User: The target is a DUF6922 domain-containing protein from an Armatimonadota bacterium.

Target sequence: MKLPKFLKPLFWEYEFSKLGWPKDRETVILKILEHGDRNAILWLRQTEGDEGLREWITVREGRGLSPRTLRFWEVLLDLPHRKVTAWVKREQAGPWEQRLNPR

Starting nanobody, numbered sequentially: QVQLVESGGGLVQPGGSLRLSCAASGFTINDYKINWYRQVPGQGLEWVTSIYDVDDIKYADSVKGRFTVSRDNPKSTVSLQMNSLKPEDTGVYYCMAKPKKYTIYIHWGQGTQVTVSS

Model: All structures and changes in binding described here are predicted, not measured.

User: What does K33H/S50Y/M96Q/Y102W do to the binder?

Model: Binder Lys33 forms a salt bridge with target Asp78, Ser50 grazes target Val75, Met96 rests against target Leu76, and Tyr102 hydrogen-bonds to target Arg54. The variant scores far below the starting design, which remains the reference. No reliable pose emerges, so the cause is unclear.

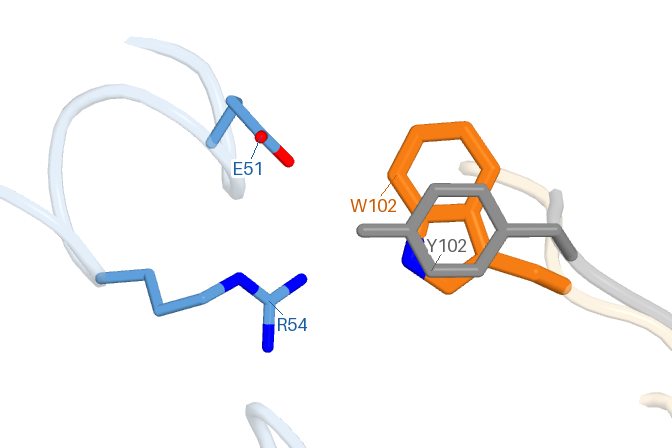
Y102W overlaid on the reference pose, with the old side chain gray, the new one orange, and target Glu51 and Arg54 blue. Throughout, dashed lines are the polar contacts of just the one model drawn; a bond that most other predictions lack is treated as absent in the text.

User: And K33R/S50R/Y102F/I106N?

Model: Three of those positions change again, along with CDR3's Ile106, which lies against target Arg45 and Leu76. This also scores far below the reference, without a dependable pose. Polar asparagine may suit that leucine poorly, but its effect is not isolated.

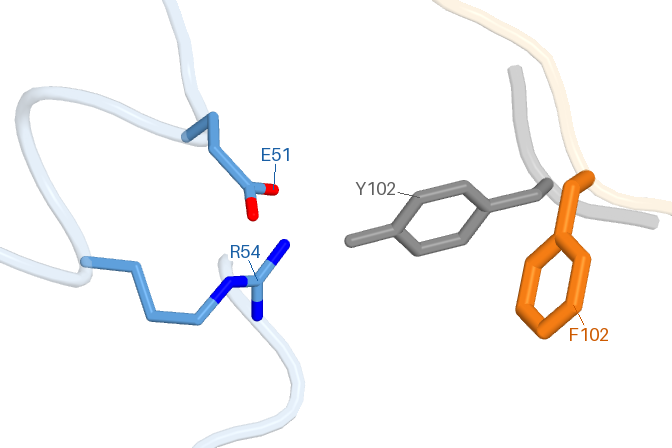
Y102F overlaid on the reference pose, near target Glu51 and Arg54.

User: What about K33Q/N35W/M96V/K98I?

Model: Besides binder Lys33 and Met96, this replaces CDR1's Asn35, which grazes target Val75, and CDR3's Lys98, which pairs with target Asp78 and hydrogen-bonds to the Leu76 backbone. It lands far below the reference and cannot be placed confidently. Removing both lysine partners of the aspartate may contribute.

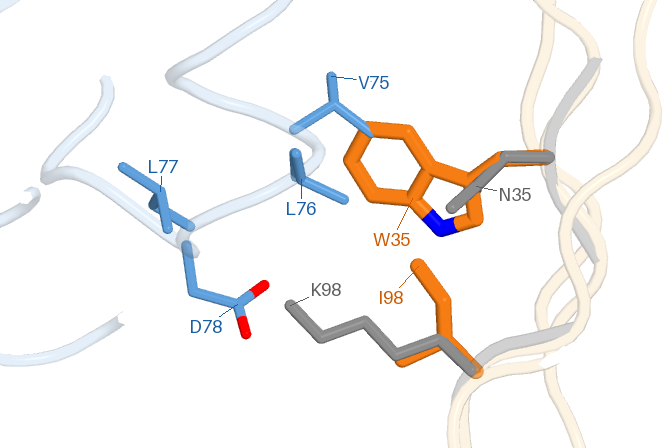
K98I/N35W overlaid on the reference pose, beside target Val75, Leu76 and Asp78.

User: How does K98H/Y102S fare?

Model: Both sit in CDR3, where Lys98 engages target Leu76 and Asp78, and Tyr102 reaches target Arg54. The variant scores about level with the reference, which is kept. Histidine leans on target Leu76, while serine finds no stable partner. The original polar contacts seem dispensable in this setting.

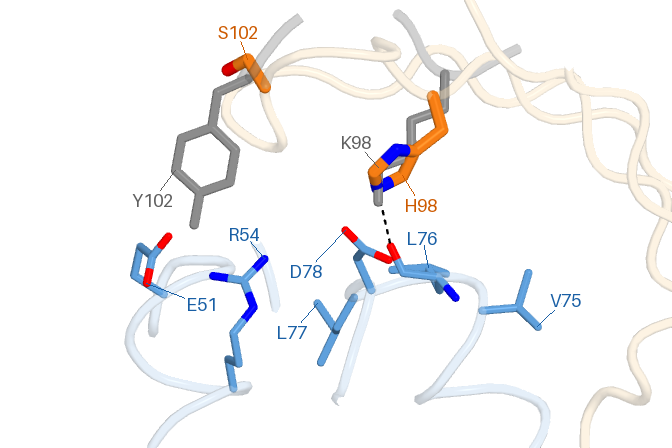
K98H/Y102S with target Arg54, Leu76 and Asp78.

User: What happens with S50Q/Y102F?

Model: CDR2's Ser50 brushes target Val75, and binder Tyr102 bonds to target Arg54. The pair scores below the reference. Glutamine still only brushes the valine, and phenylalanine makes no lasting contact. The previous variant tolerates losing the same hydrogen bond, so that loss alone is an unconvincing explanation.

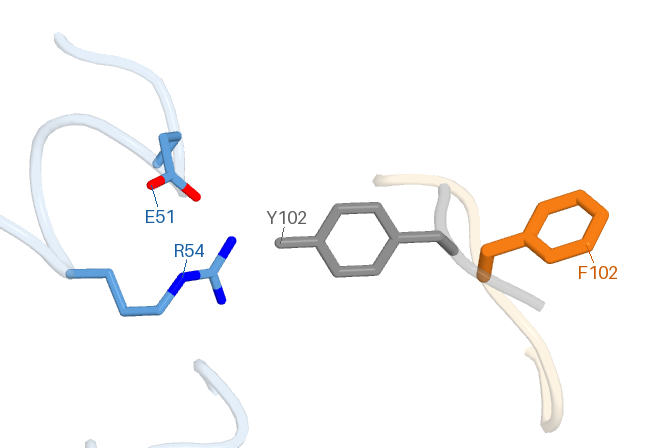
Y102F near target Glu51 and Arg54.

User: And K33H/N35S/Y102G/I106K?

Model: The original CDR1 residues meet target Asp78 and, lightly, Val75; those in CDR3 meet target Arg54, Arg45 and Leu76. The result is far below the reference, with no trustworthy pose. Binder Lys106 might be repelled by target Arg45, among other possible causes.

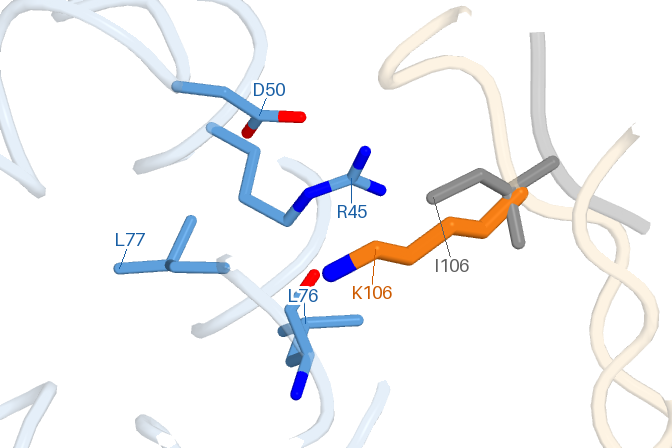
I106K overlaid on the reference pose, among target Arg45, Asp50 and Leu76.

User: What does N35E/Y102S give?

Model: Binder Asn35 skims target Val75, while Tyr102 bonds to target Arg54. This variant scores far below the reference, and its placement is uncertain. Since Y102S is tolerated alongside K98H, suspicion falls on the glutamate, whose charge would be costly to bury beside a valine.

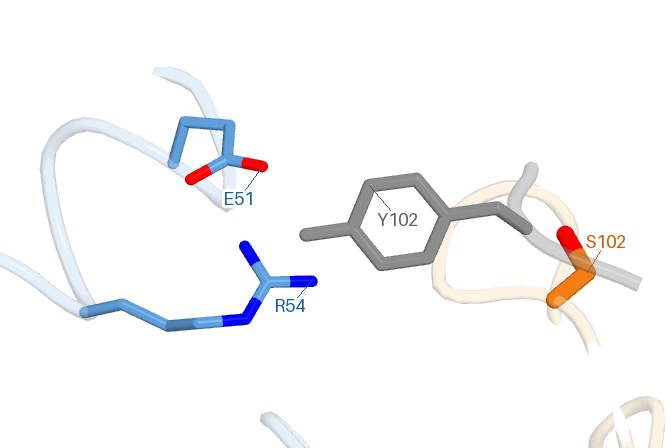
Y102S near target Glu51 and Arg54.

User: How about Y102H/I106M?

Model: In CDR3, Tyr102 bonds to target Arg54, and Ile106 sits against target Arg45 and Leu76. The variant scores above the reference and replaces it. Histidine has no steady partner, while methionine keeps both of isoleucine's. Its flexible, unbranched chain may fit them better, though the substitutions are not tested separately.

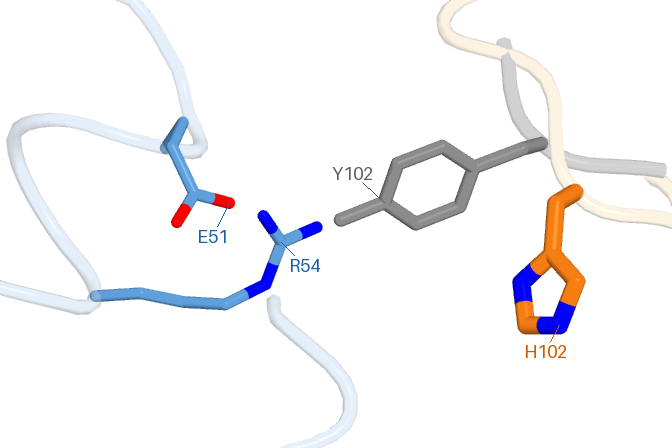
Y102H near target Glu51 and Arg54.

User: What follows from N35W/M96L/K98Y/M106F?

Model: Binder Asn35 now rests on target Val75. The other three all touch target Leu76, with Lys98 also reaching target Asp78 and Met106 target Arg45. The combination falls far below the reference and yields no reliable pose. Three new aromatic side chains may overcrowd this patch.

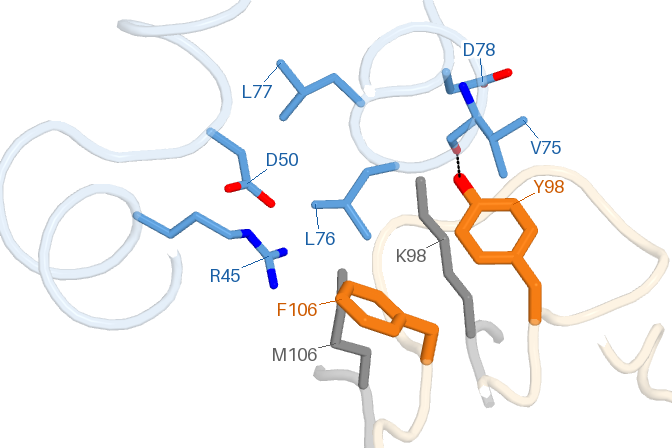
K98Y/M106F with target Arg45, Leu76 and Asp78.

User: And N30S/M96V?

Model: CDR1's Asn30 has no stable target contact, and CDR3's Met96 presses on target Leu76. Scoring above the reference, this variant is carried forward. Binder Ser30 stays free and Val96 only grazes the leucine, but framework Trp108 gains contact with target Phe72 and Leu76. The smaller valine may let the tryptophan settle in.

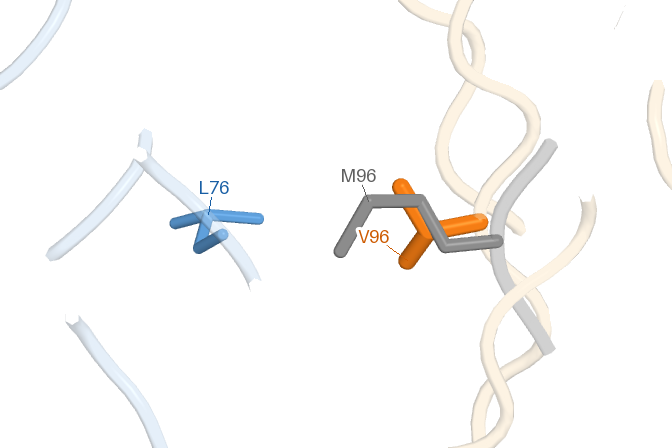
M96V beside target Leu76.

User: What does Y52S/V96M do?

Model: CDR2's Tyr52 has no regular partner, and binder Val96 lightly touches target Leu76. The variant scores below the reference. Methionine regains its packing there, but binder Tyr37 and Lys98 lose contacts with that leucine, and binder Lys33 loses its salt bridge. This fits a preference for valine, although Y52S may contribute.

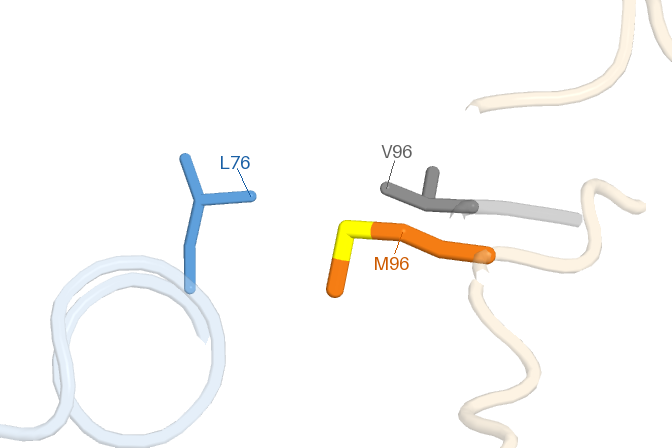
V96M beside target Leu76.

User: How does I34M/Y52T compare?

Model: Neither Ile34 in CDR1 nor Tyr52 in CDR2 consistently touches the target. The pair comes in below the reference. The replacements make no steady contact either, yet binder Trp108 loses target Leu42, suggesting an indirect effect on the nanobody's shape.

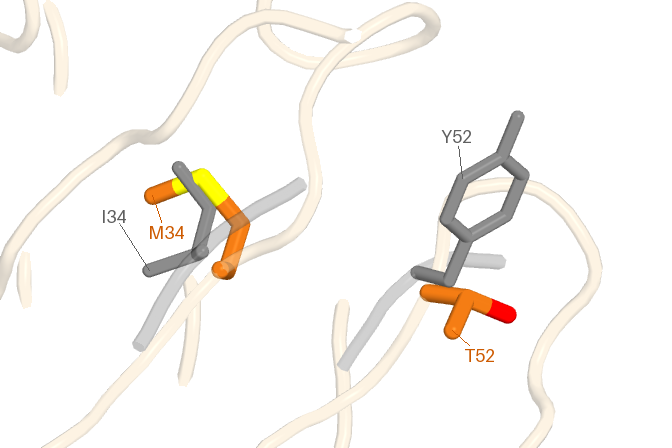
I34M/Y52T, with no target residue close enough to draw.

User: What about K98R/M106L?

Model: Binder Lys98 links to target Asp78 and the Leu76 backbone, while Met106 lies against target Arg45 and Leu76. This scores below the reference. Arginine keeps the backbone bond but loses the salt bridge and approaches target Arg54; leucine retains only target Arg45. Charge repulsion and reduced packing could both matter.

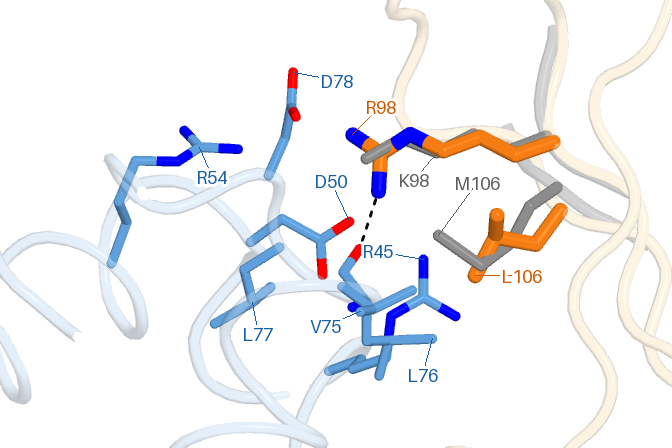
K98R/M106L with target Arg45, Arg54, Leu76 and Asp78.

User: And D53N/D56N/P99K/H102Y?

Model: CDR2's Asp53 and Asp56 and CDR3's Pro99 and His102 all lack steady target contacts. The variant scores far above the reference and takes its place. The restored Tyr102 lies against target Arg54 and Asp78, bonding to the latter through its own backbone. Framework Gly44 and Leu45 gain backbone hydrogen bonds to target Arg68, and Leu45 also meets target Asp37. Binder Lys33 loses its salt bridge, and Trp108 leaves target Phe72.

The other three new residues have no stable partners. They may act through loop shape or overall charge, but no single substitution can take the credit.

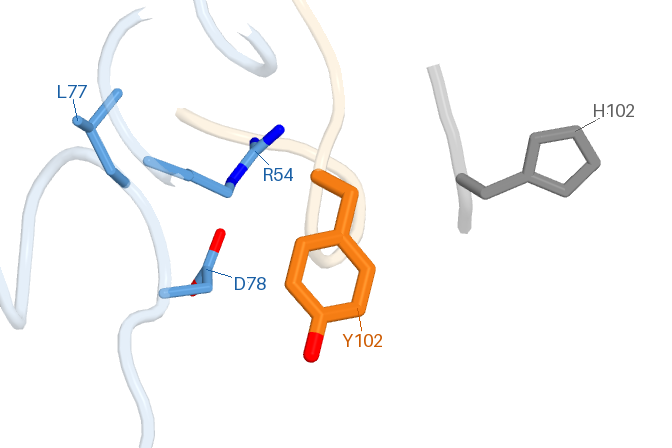
H102Y with the old binder overlaid on the new pose, near target Arg54, Leu77 and Asp78.

User: What comes of D31K/K101G/Y102F/M106L?

Model: CDR1's Asp31 has no steady partner. In CDR3, Lys101 touches target Asp78, Tyr102 target Arg54 and Asp78, and Met106 target Arg45 and Leu76. The variant scores far below the reference. Leucine preserves methionine's contacts, but binder Lys31 and Gly101 hold nothing, and Phe102 merely grazes target Glu51. The backbone bonds to target Arg68 also disappear, so a looser CDR3 may shift the whole binder.

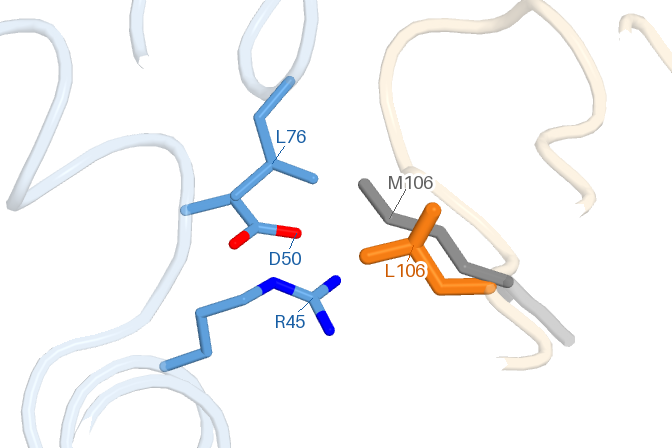
M106L among target Arg45, Asp50 and Leu76.

User: How does S50P/K101H/Y102Q/I104Y do?

Model: Binder Ser50 skims target Val75, and Lys101 and Tyr102 meet target Asp78. CDR3's Ile104 touches target Asp50 and bonds through its backbone to target Arg45. This set ends far below the reference. Proline and the new tyrosine lack steady contacts, histidine and glutamine scarcely reach target Asp78, and framework Tyr37 loses target Val75 and Leu76. The disruption appears to spread into the hydrophobic center.

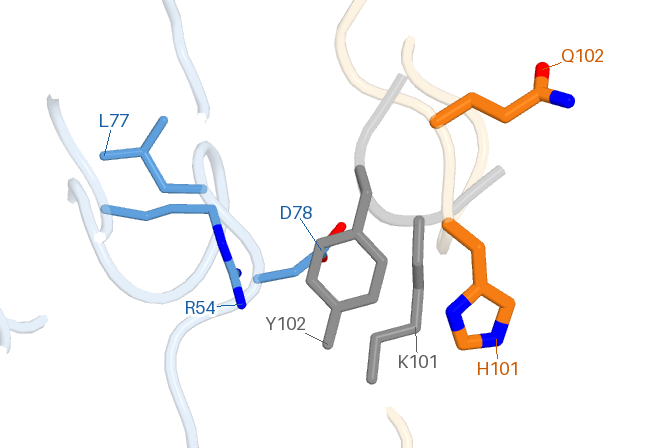
Y102Q/K101H near target Arg54, Leu77 and Asp78.

User: What about K98E/T103S?

Model: Binder Lys98 pairs with target Asp78 and bonds to the Val75 and Leu76 backbones, while CDR3's Thr103 brushes target Asp50. The variant scores far below the reference. Glutamate only grazes target Leu76, and serine skims target Arg45 and Asp50. Charge reversal is the likelier cause, since glutamate cannot donate those hydrogen bonds and would repel the aspartate.

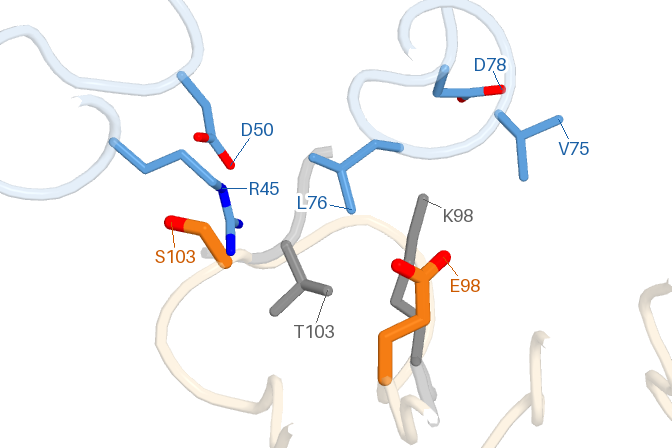
K98E/T103S with target Arg45, Asp50, Leu76 and Asp78.

User: And N35S/Y102L/T103W/M106H?

Model: Binder Asn35 rests on target Val75, Tyr102 on target Arg54 and Asp78, and Met106 on target Arg45 and Leu76; Thr103 brushes target Asp50. The outcome is far below the reference. Serine and tryptophan make only glancing contacts, and leucine no steady one. Histidine hydrogen-bonds to target Arg45 but gives up Leu76. The new bond probably cannot repay the lost packing.

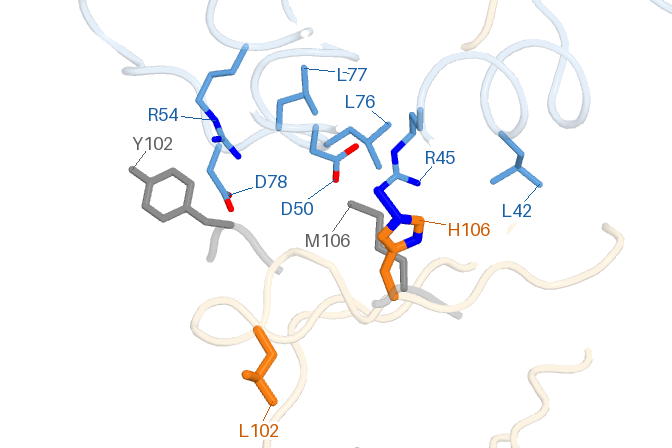
M106H/Y102L with target Arg45, Arg54, Leu76 and Asp78.

User: Which design is best overall?

Model: The one carrying N30S/D53N/D56N/M96V/P99K/I106M, with binder position 102 back at tyrosine. It scores far above the start in predicted binding, and its interface is modelled confidently.

Final sequence: QVQLVESGGGLVQPGGSLRLSCAASGFTISDYKINWYRQVPGQGLEWVTSIYNVDNIKYADSVKGRFTVSRDNPKSTVSLQMNSLKPEDTGVYYCVAKKKKYTIYMHWGQGTQVTVSS

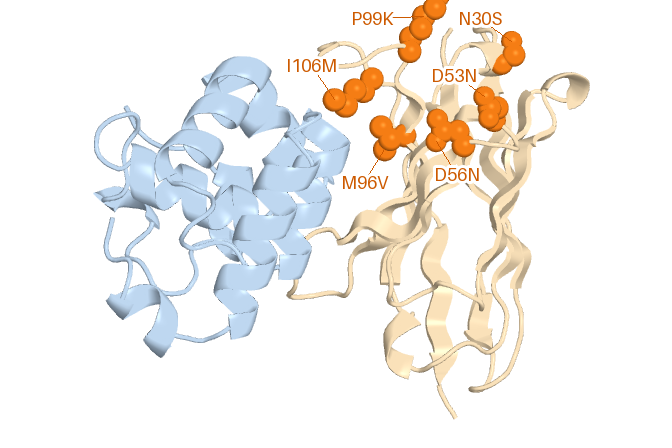
The final complex, with the target pale blue, the binder pale orange, and side chains that differ from the start as orange spheres.

User: What does this target want from a binder?

Model: The predictions favor a hydrophobic framework face, with binder Tyr37, Leu45, Trp47 and Trp108 covering target Ile41, Leu42, Phe72, Val75 and Leu76. Around it, the binder's backbone bonds to target Arg38 and Arg68. These framework positions are never varied, so their importance is inferred from contacts.

In CDR3, the predictions favor Lys98 for target Asp78 and the neighboring backbone, Tyr102 against target Arg54 and Asp78, and flexible, nonpolar Met106 against target Arg45 and Leu76. Binder Lys101 and Ile104 add supporting contacts. Compact Val96, Lys99 and neutral residues at binder positions 53 and 56 accompany gains, though always alongside other substitutions.

They disfavor variants with glutamate or tryptophan at binder position 35, glutamate or arginine at 98, or polar side chains at 106, as well as those that strip CDR3 of its contacts around target Asp78.